# Side-chain swaps in a minibinder against a TonB C-terminal domain protein

The target was a TonB C-terminal domain-containing protein from Chryseobacterium.

Target sequence: MMIKGLRLLMILMFSFVFSQEERIQAQIDKPQREISKDSIYTMTEQGAEFPGGLDKFRQEFSKNFDISVIKGKGLFSCELTFVILENGQIINVEAKGNDRSFNAEAIRALNSMKNKVWKPGKINGEPVKSRYKIPFKINFE

Starting minibinder: EPPRARVRVRVGSRRYEFSVPASALLAIRFRKGERKLEFIFFDPEDNALFIHVVEAEPDDEVEVEVEVE

Structure prediction before any mutation:
């Protein structure tokens, strides 16, 4: 008689523990609707970061840019854009400006840096795709 | 009110002067094979990477002076 009561109590306590665990897990697993894996963000809570920082990125890009392909004096400019993936790789390098040779070299120079792995941008601690836009100008005296 | 850097450059008989925020001057580079002196700036107003290029002839003396105020 006591053995049957003890087994029933153990089953009820075990079921109660499972119910509490499932309820807690469901609250933890509630969907976070602030982030989409397919979205590309221009503003993030933590910005993407080049190894050594954005100033190092700017210096390395400028070093890789072959100024000898540009003929003439004065101001050349483009808007350089690219996407930094969740894994820190870059894709979709574009340059928009008025000089085709300048734009093409900007694209080549940035693509030559694709082996560098960025720290991705983050929202709520989650890596996201982020878009960078960098105006780029050279003045030849 | 960030501090500014005054960059004075003499290339042979030519002189150039730039005044930029001190944190905006990223590098000064000479490309020996192309005889070009490069000044690399980050312009915070436009969020832009800006390079100023000055040619140097083989016999040009080059002086660069940077003063932070």

Every structure and binding outcome here was computed, and none was measured.

## Round 1: p.Tyr16Ile/p.Phe50Gln

With p.Tyr16Ile/p.Phe50Gln in place, the binder was predicted to roughly match the starting design. On binder strand 2, Ile16 touched target Glu141 as tyrosine had. On strand 5, Gln50 kept phenylalanine's contact with target Lys137 but lost Asn139. A new hydrogen bond from binder Arg14 to the backbone of target Glu141 may have offset that loss. Neither swap was kept.

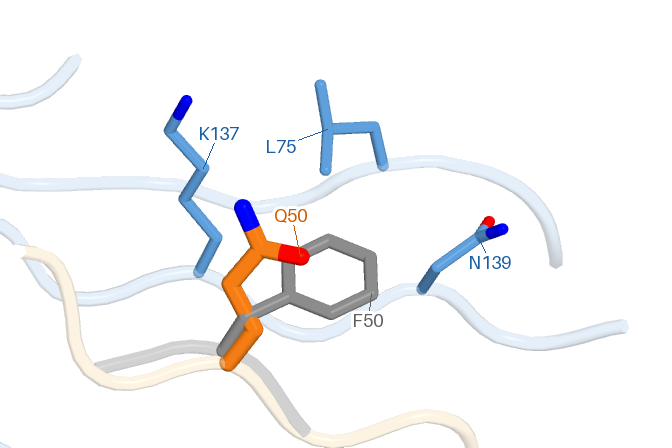
The p.Phe50Gln swap, with the old side chain in gray, the new one in orange and target Leu75, Lys137 and Asn139 in blue. Throughout, dashed lines are the polar contacts of just the one model drawn; the description keeps to bonds found in a majority of the models.

## Round 2: p.Ile40Gln

In terms of predicted binding, p.Ile40Gln made the binder far inferior to the starting design. Ile40, on binder strand 4, had rested against target Ser62, and the variant could not be placed reliably. A polar amide may have been a poor substitute in a spot suited to hydrophobic packing.

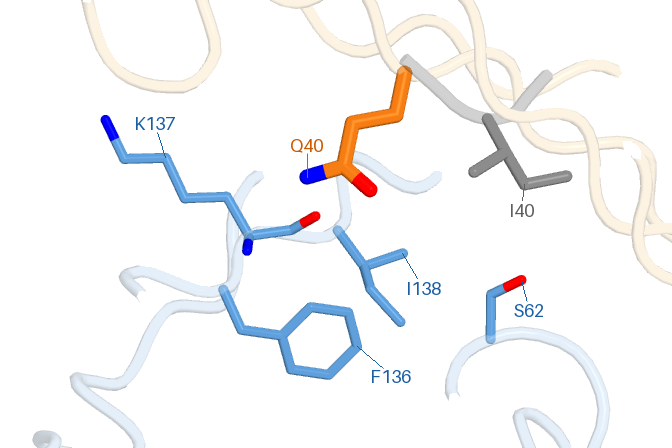
The p.Ile40Gln variant laid onto the earlier pose, near target Ser62, Phe136, Lys137 and Ile138.

## Round 3: p.Ala48Glu

Adding p.Ala48Glu was expected to make binding much weaker. The small Ala48 on binder strand 5 had sat against target Pro135. No trustworthy complex emerged with glutamate, perhaps because there was little room for a long, charged side chain.

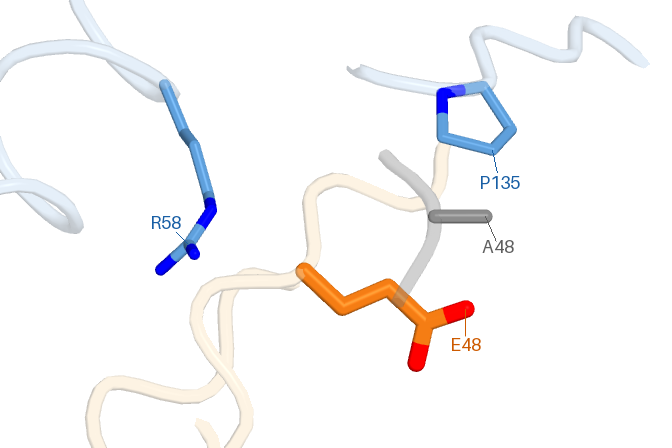
The p.Ala48Glu variant laid onto the earlier pose, beside target Arg58 and Pro135.

## Round 4: p.Arg29Asp/p.Ile51Leu

The affinity prediction for p.Arg29Asp/p.Ile51Leu was a steep decline from the starting design. Arg29, on binder strand 3, had hydrogen-bonded to target Ser62 and touched Lys63. Ile51, on strand 5, had nestled against target Ser62, Phe136 and Ile138 while its backbone paired with Lys137 and Asn139. The variant had no dependable binding mode, and either the charge reversal or the altered branching could have been responsible.

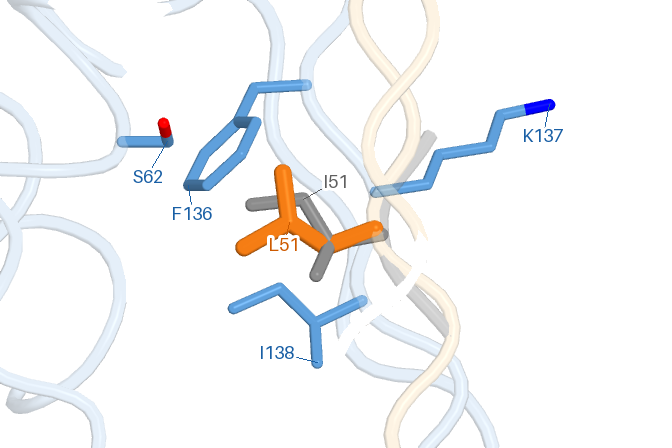
The p.Ile51Leu swap among target Ser62, Phe136, Lys137 and Ile138.

## Round 5: p.Arg31Lys

After p.Arg31Lys, the modelled binder held on about as tightly as the starting design. Arg31, on binder strand 3, had touched target Ile67 and hydrogen-bonded to the backbone of Ser62, Lys63 and Phe65. Lysine made no lasting contact, while binder Val53 picked up target Ile67. The arginine's bonds seemed dispensable, but the swap was not adopted.

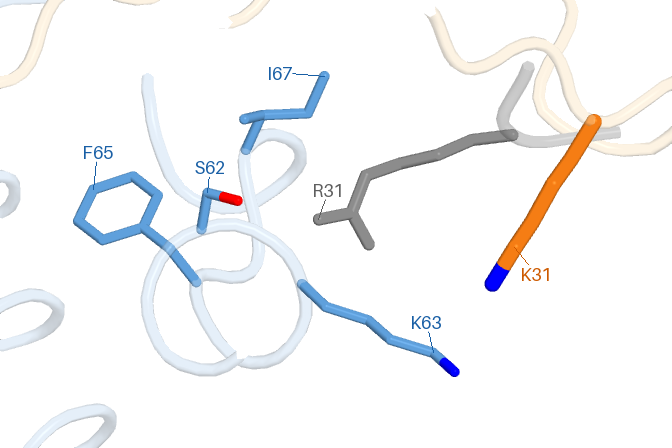
The p.Arg31Lys swap near target Ser62, Lys63, Phe65 and Ile67.

## Round 6: p.His52Lys

With p.His52Lys in place, predicted binding stayed about level. His52, on binder strand 5, had touched target Asn139 and hydrogen-bonded to Glu141. Lysine replaced these contacts with a salt bridge to Glu141, apparently an even trade, so the starting design remained the best design so far.

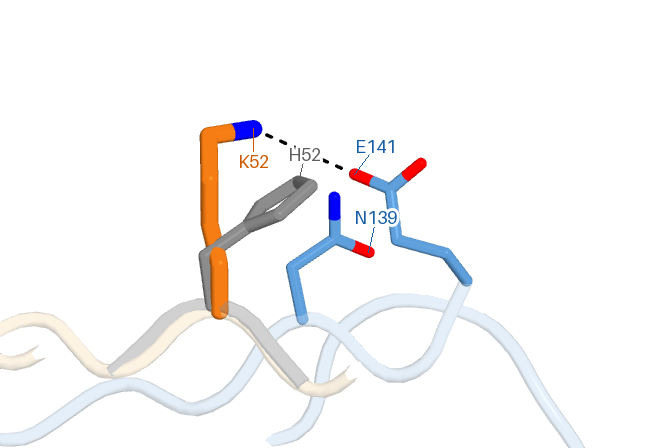
The p.His52Lys swap beside target Asn139 and Glu141.

## Round 7: p.Ile51Val

In computed binding, p.Ile51Val left the binder far behind the best design so far. Valine is just one carbon shorter than the binder isoleucine that had reached target Ser62, Phe136 and Ile138, yet no convincing complex formed. Like round 4, this was consistent with a need for isoleucine's particular shape.

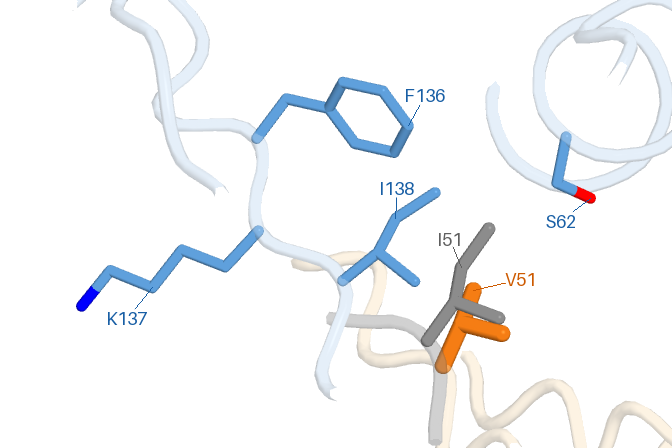
The p.Ile51Val variant laid onto the earlier pose, among target Ser62, Phe136, Lys137 and Ile138.

## Round 8: p.Phe50Glu

Adding p.Phe50Glu was predicted to tighten binding. Binder Phe50 had lain against target Lys137 and Asn139. Glutamate stayed against Lys137 and formed a salt bridge with it, probably suiting the positive lysine better than a neutral ring had. Binder Asn47 also reached target Tyr132. This became the best design so far.

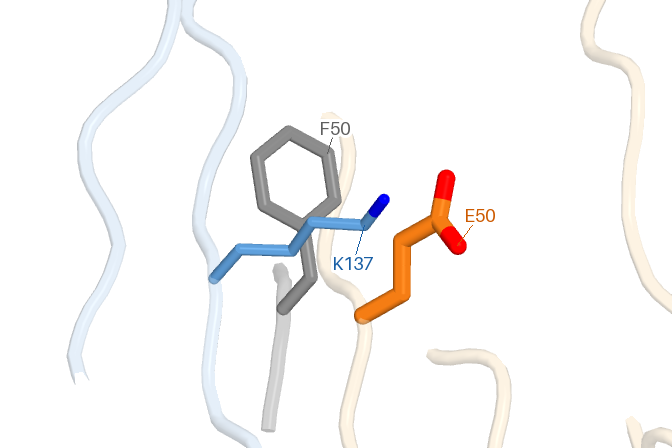
The p.Phe50Glu swap beside target Lys137, with the old binder laid onto the new pose.

## Round 9: p.Leu49Phe/p.His52Asn

The affinity forecast for p.Leu49Phe/p.His52Asn was a large drop from the best design so far. Leu49, on binder strand 5, had fitted against target Phe61 and Phe136, its backbone paired with Pro135 and Lys137. Binder His52 had hydrogen-bonded to target Glu141. The variant's placement was uncertain. Crowding by the new ring was plausible, but the two swaps could not be separated.

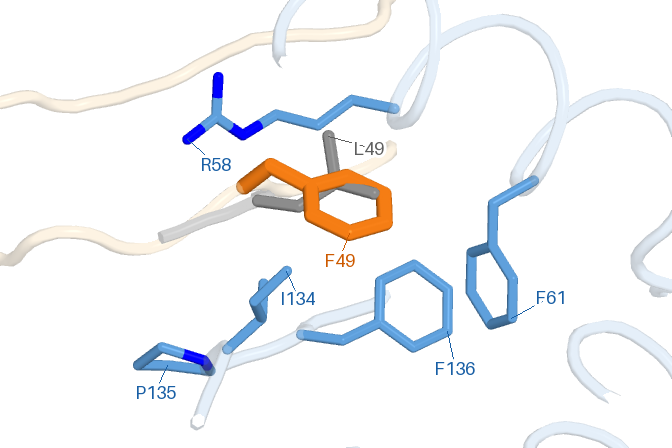
The p.Leu49Phe swap among target Arg58, Phe61, Ile134, Pro135 and Phe136.

## Round 10: p.Ala27Phe

After p.Ala27Phe, the binder was predicted to hold on more loosely than the best design so far. Ala27, on binder strand 3, had only grazed target Arg58, whereas phenylalanine pressed against it. The binder shifted and its Asn47 lost target Tyr132, suggesting that the added bulk cost more than it gained here.

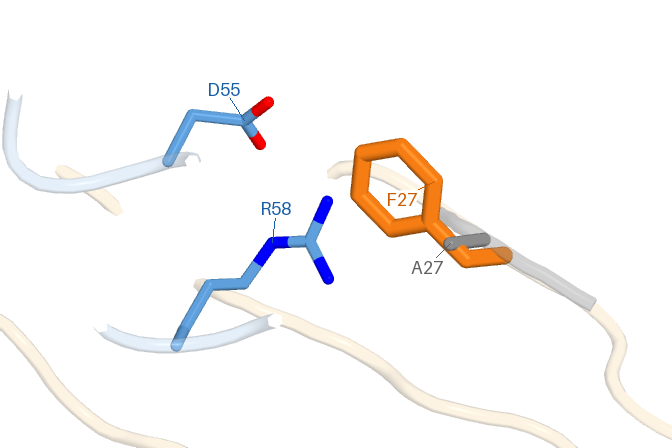
The p.Ala27Phe swap near target Asp55 and Arg58.

## Round 11: p.Glu50Gln

With p.Glu50Gln in place, the modelled binder underperformed the best design so far. Glutamine, similar in size but neutral, lost the salt bridge to target Lys137 and scarcely reached that residue. Several other contacts rearranged, but the result supported charge as the reason for the gain in round 8.

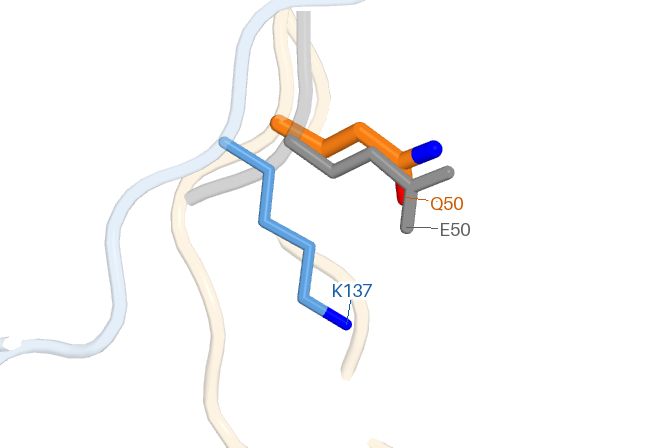
The p.Glu50Gln swap beside target Lys137.

## Round 12: p.Pro3Ile/p.Leu49Trp

In terms of predicted binding, p.Pro3Ile/p.Leu49Trp was far inferior to the best design so far. Binder loop position 3 had no stable target contact either way. Trp49 kept leucine's contacts and added target Phe57 and Arg58, but the binder moved, separating its Arg29 from target Lys63 and its Lys36 from target Ile67. The large ring may have displaced it, although a loop effect could not be excluded.

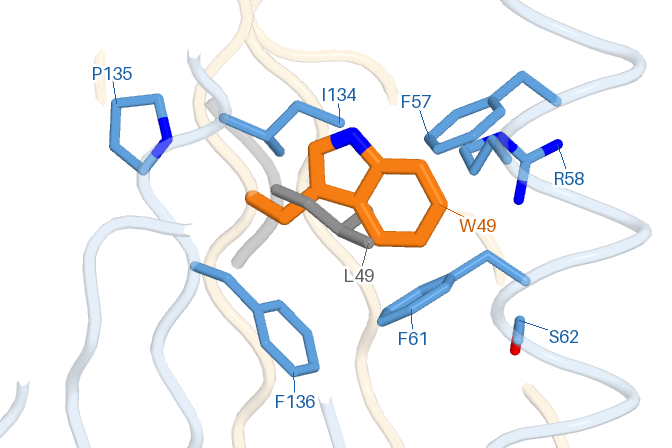
The p.Leu49Trp swap amid target residues including Phe57, Arg58, Phe61 and Phe136.

## Round 13: p.Glu34Thr

Adding p.Glu34Thr was expected to weaken binding. Glu34, in a binder loop, had sat near the likewise negative target Asp66, and threonine made no consistent contact. Removing a repulsion would normally help, so the contacts did not explain this result.

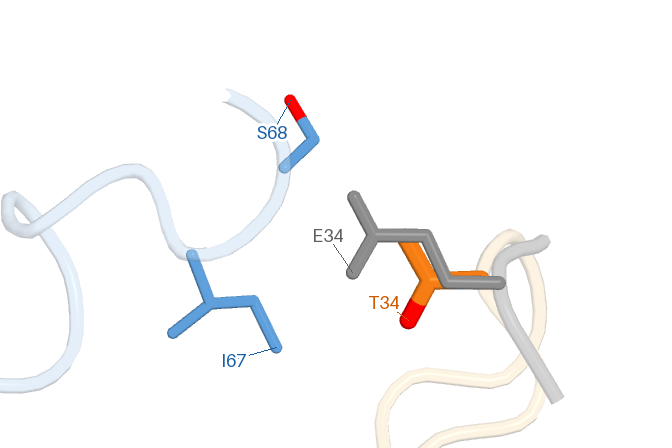
The p.Glu34Thr swap near target Ile67 and Ser68.

## Round 14: p.Ser23Asp

Computed affinity with p.Ser23Asp declined from the best design so far. Neither side chain at this binder loop position engaged the target steadily. Binder Asn47 lost target Tyr132, but the cause of the decline remained unclear.

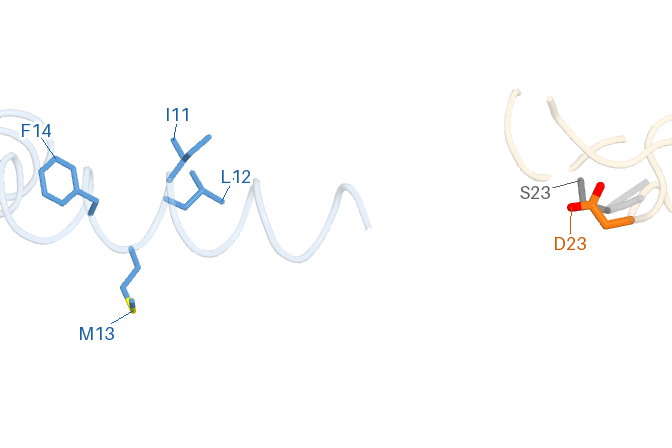
The p.Ser23Asp swap with target Ile11, Leu12, Met13 and Phe14.

## Round 15: p.Phe42Glu

After p.Phe42Glu, the binder's predicted grip was looser than that of the best design so far. Phe42, on binder strand 4, had leaned on Leu54 and Arg58 of the target helix. Glutamate formed a salt bridge with Arg58 but also approached the negative target Asp55, and the binder shifted. Repulsion and lost hydrophobic contact may have outweighed the bridge.

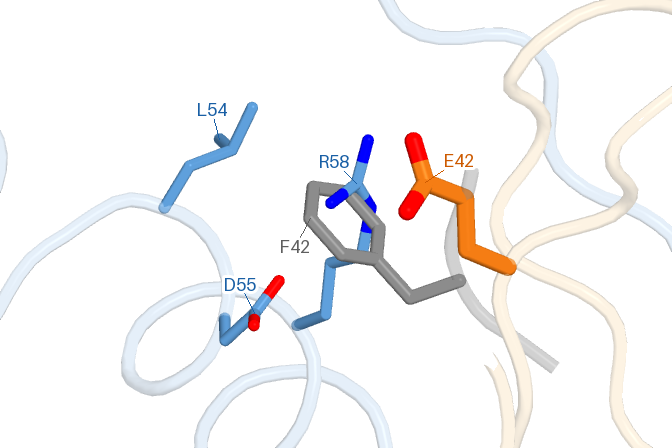
The p.Phe42Glu swap beside target Leu54, Asp55 and Arg58.

## Round 16: p.Phe18Trp/p.Ala48Gly

With p.Phe18Trp/p.Ala48Gly in place, the binder was predicted to outbind the best design so far. Trp18, on binder strand 2, touched target Glu141 as phenylalanine had. Gly48 traded alanine's contact with target Pro135 for light brushes with Arg58, Ile134 and Pro135. The binder resettled, bringing its Leu26 against target Asp55, Arg58 and Gln59 while giving up some other contacts. Neither swap could be credited alone, and both were carried forward with Glu50.

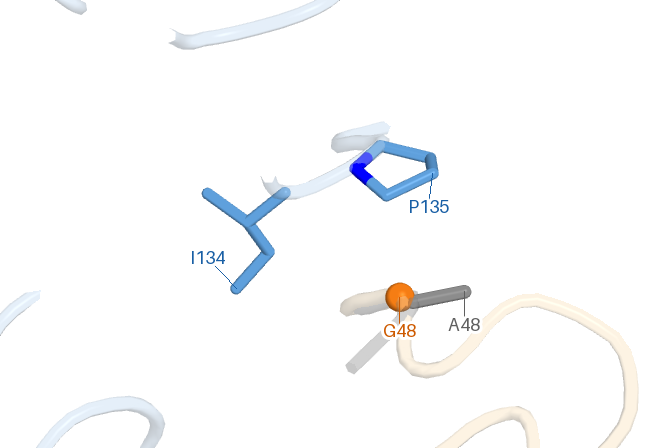
The p.Ala48Gly swap beside target Ile134 and Pro135.

## Round 17: p.Leu49Lys/p.Glu55Ile

In modelled binding, p.Leu49Lys/p.Glu55Ile fell far below the best design so far. Lysine put a charge where binder Leu49 had met target Arg58, Phe61 and Phe136. Further along strand 5, isoleucine could not replace the salt bridge from binder Glu55 to target Lys73. Either change might explain why no reliable complex appeared.

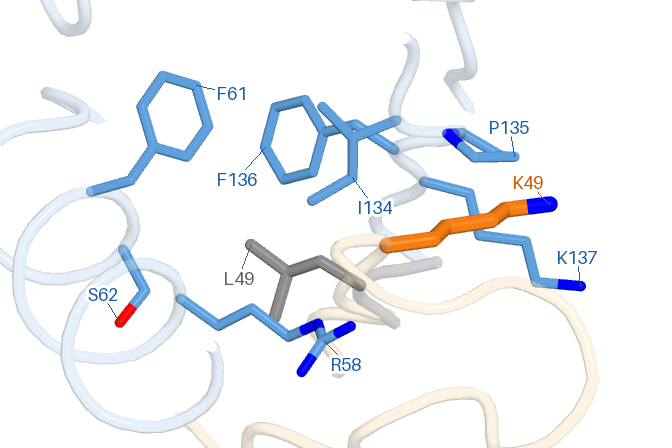
The p.Leu49Lys swap laid onto the earlier pose, near target residues including Arg58, Phe61 and Phe136.

## Round 18: p.Ala27Phe/p.Glu55Asp

Adding p.Ala27Phe/p.Glu55Asp was predicted to make binding tighter. Binder Phe27 only skimmed target Gln59, as alanine had, and the shorter binder Asp55 kept the salt bridge to target Lys73. Elsewhere, binder Trp18 gained a hydrogen bond to target Glu141 and binder Arg29 one to the backbone of target Ser62, while binder Leu26 left the target helix.

Phe27 had hurt in round 10, so the changed background or the accompanying swap probably mattered. Both swaps were kept.

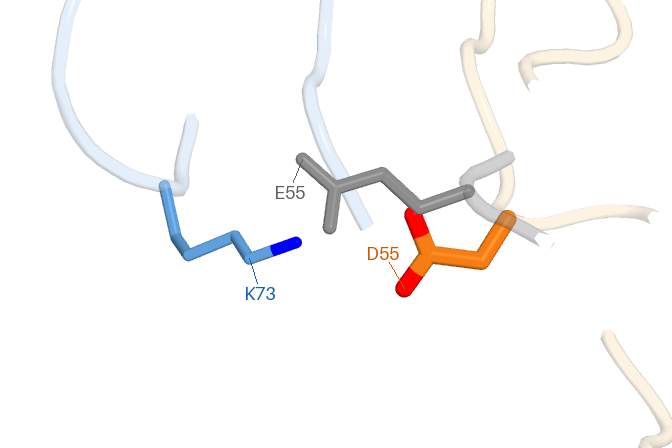
The p.Glu55Asp swap beside target Lys73.

## Round 19: p.Phe42Leu

The affinity prediction for p.Phe42Leu was an improvement over the best design so far. Leucine kept phenylalanine's contact with target Arg58 and added target Asp55. Binder Asp43 gained a backbone hydrogen bond to target Arg58, and binder Arg29 bonded to the backbone of target Gln59. A smaller hydrophobic side chain may have fitted the helix better, without the repulsion glutamate had brought. The swap was kept.

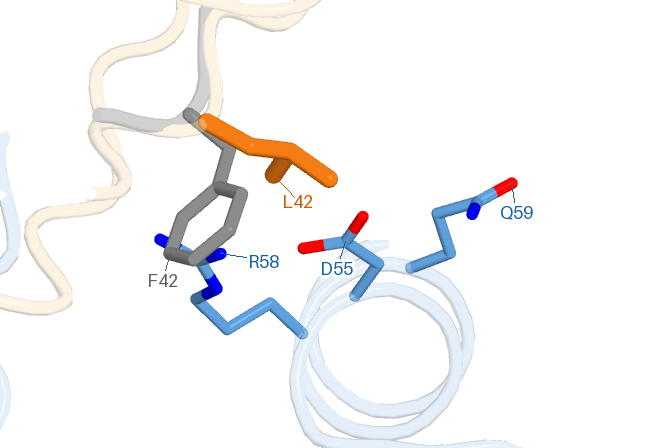
The p.Phe42Leu swap beside target Asp55, Arg58 and Gln59.

## The final design

The best design overall came from round 19: EPPRARVRVRVGSRRYEWSVPASALLFIRFRKGERKLEFIFLDPEDNGLEIHVVDAEPDDEVEVEVEVE

It carried p.Phe18Trp/p.Ala27Phe/p.Phe42Leu/p.Ala48Gly/p.Phe50Glu/p.Glu55Asp. It was predicted to bind far better than the starting design, with a confidently modelled interface.

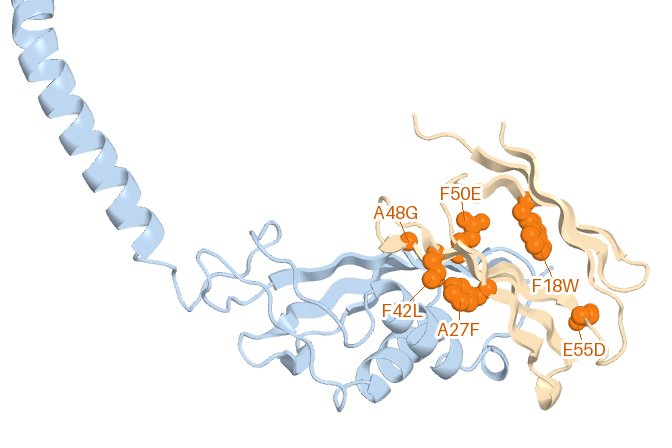
The final complex, with the target in pale blue, the binder in pale orange and side chains that differ from the start as orange spheres.

## What this target wants from a binder

The predictions favored a binder whose strand 5 paired with the target strand, through backbone hydrogen bonds from binder Leu49, Ile51 and Val53 to target Pro135, Lys137, Asn139 and Glu141. Leucine at binder position 49 and isoleucine at 51 suited the hydrophobic surface of target Phe61, Phe136 and Ile138. Every variant that altered either fared far worse, although only p.Ile51Val was tested alone.

Around that core, the predictions favored a negative charge at binder position 50, facing target Lys137, and leucine at position 42, against the target helix. They also favored keeping binder position 48 tiny and Ile40 in place. Binder Trp18, Gly48, Phe27 and Asp55 arrived in pairs, so their individual value stayed unknown, while positions 31 and 52 tolerated lysine.

On the binder, the predictions argued against glutamine at 40, glutamate at 42 or 48, and probably bulk or charge at 49. They also disfavored threonine at 34 and aspartate at 23, for reasons the contacts did not reveal.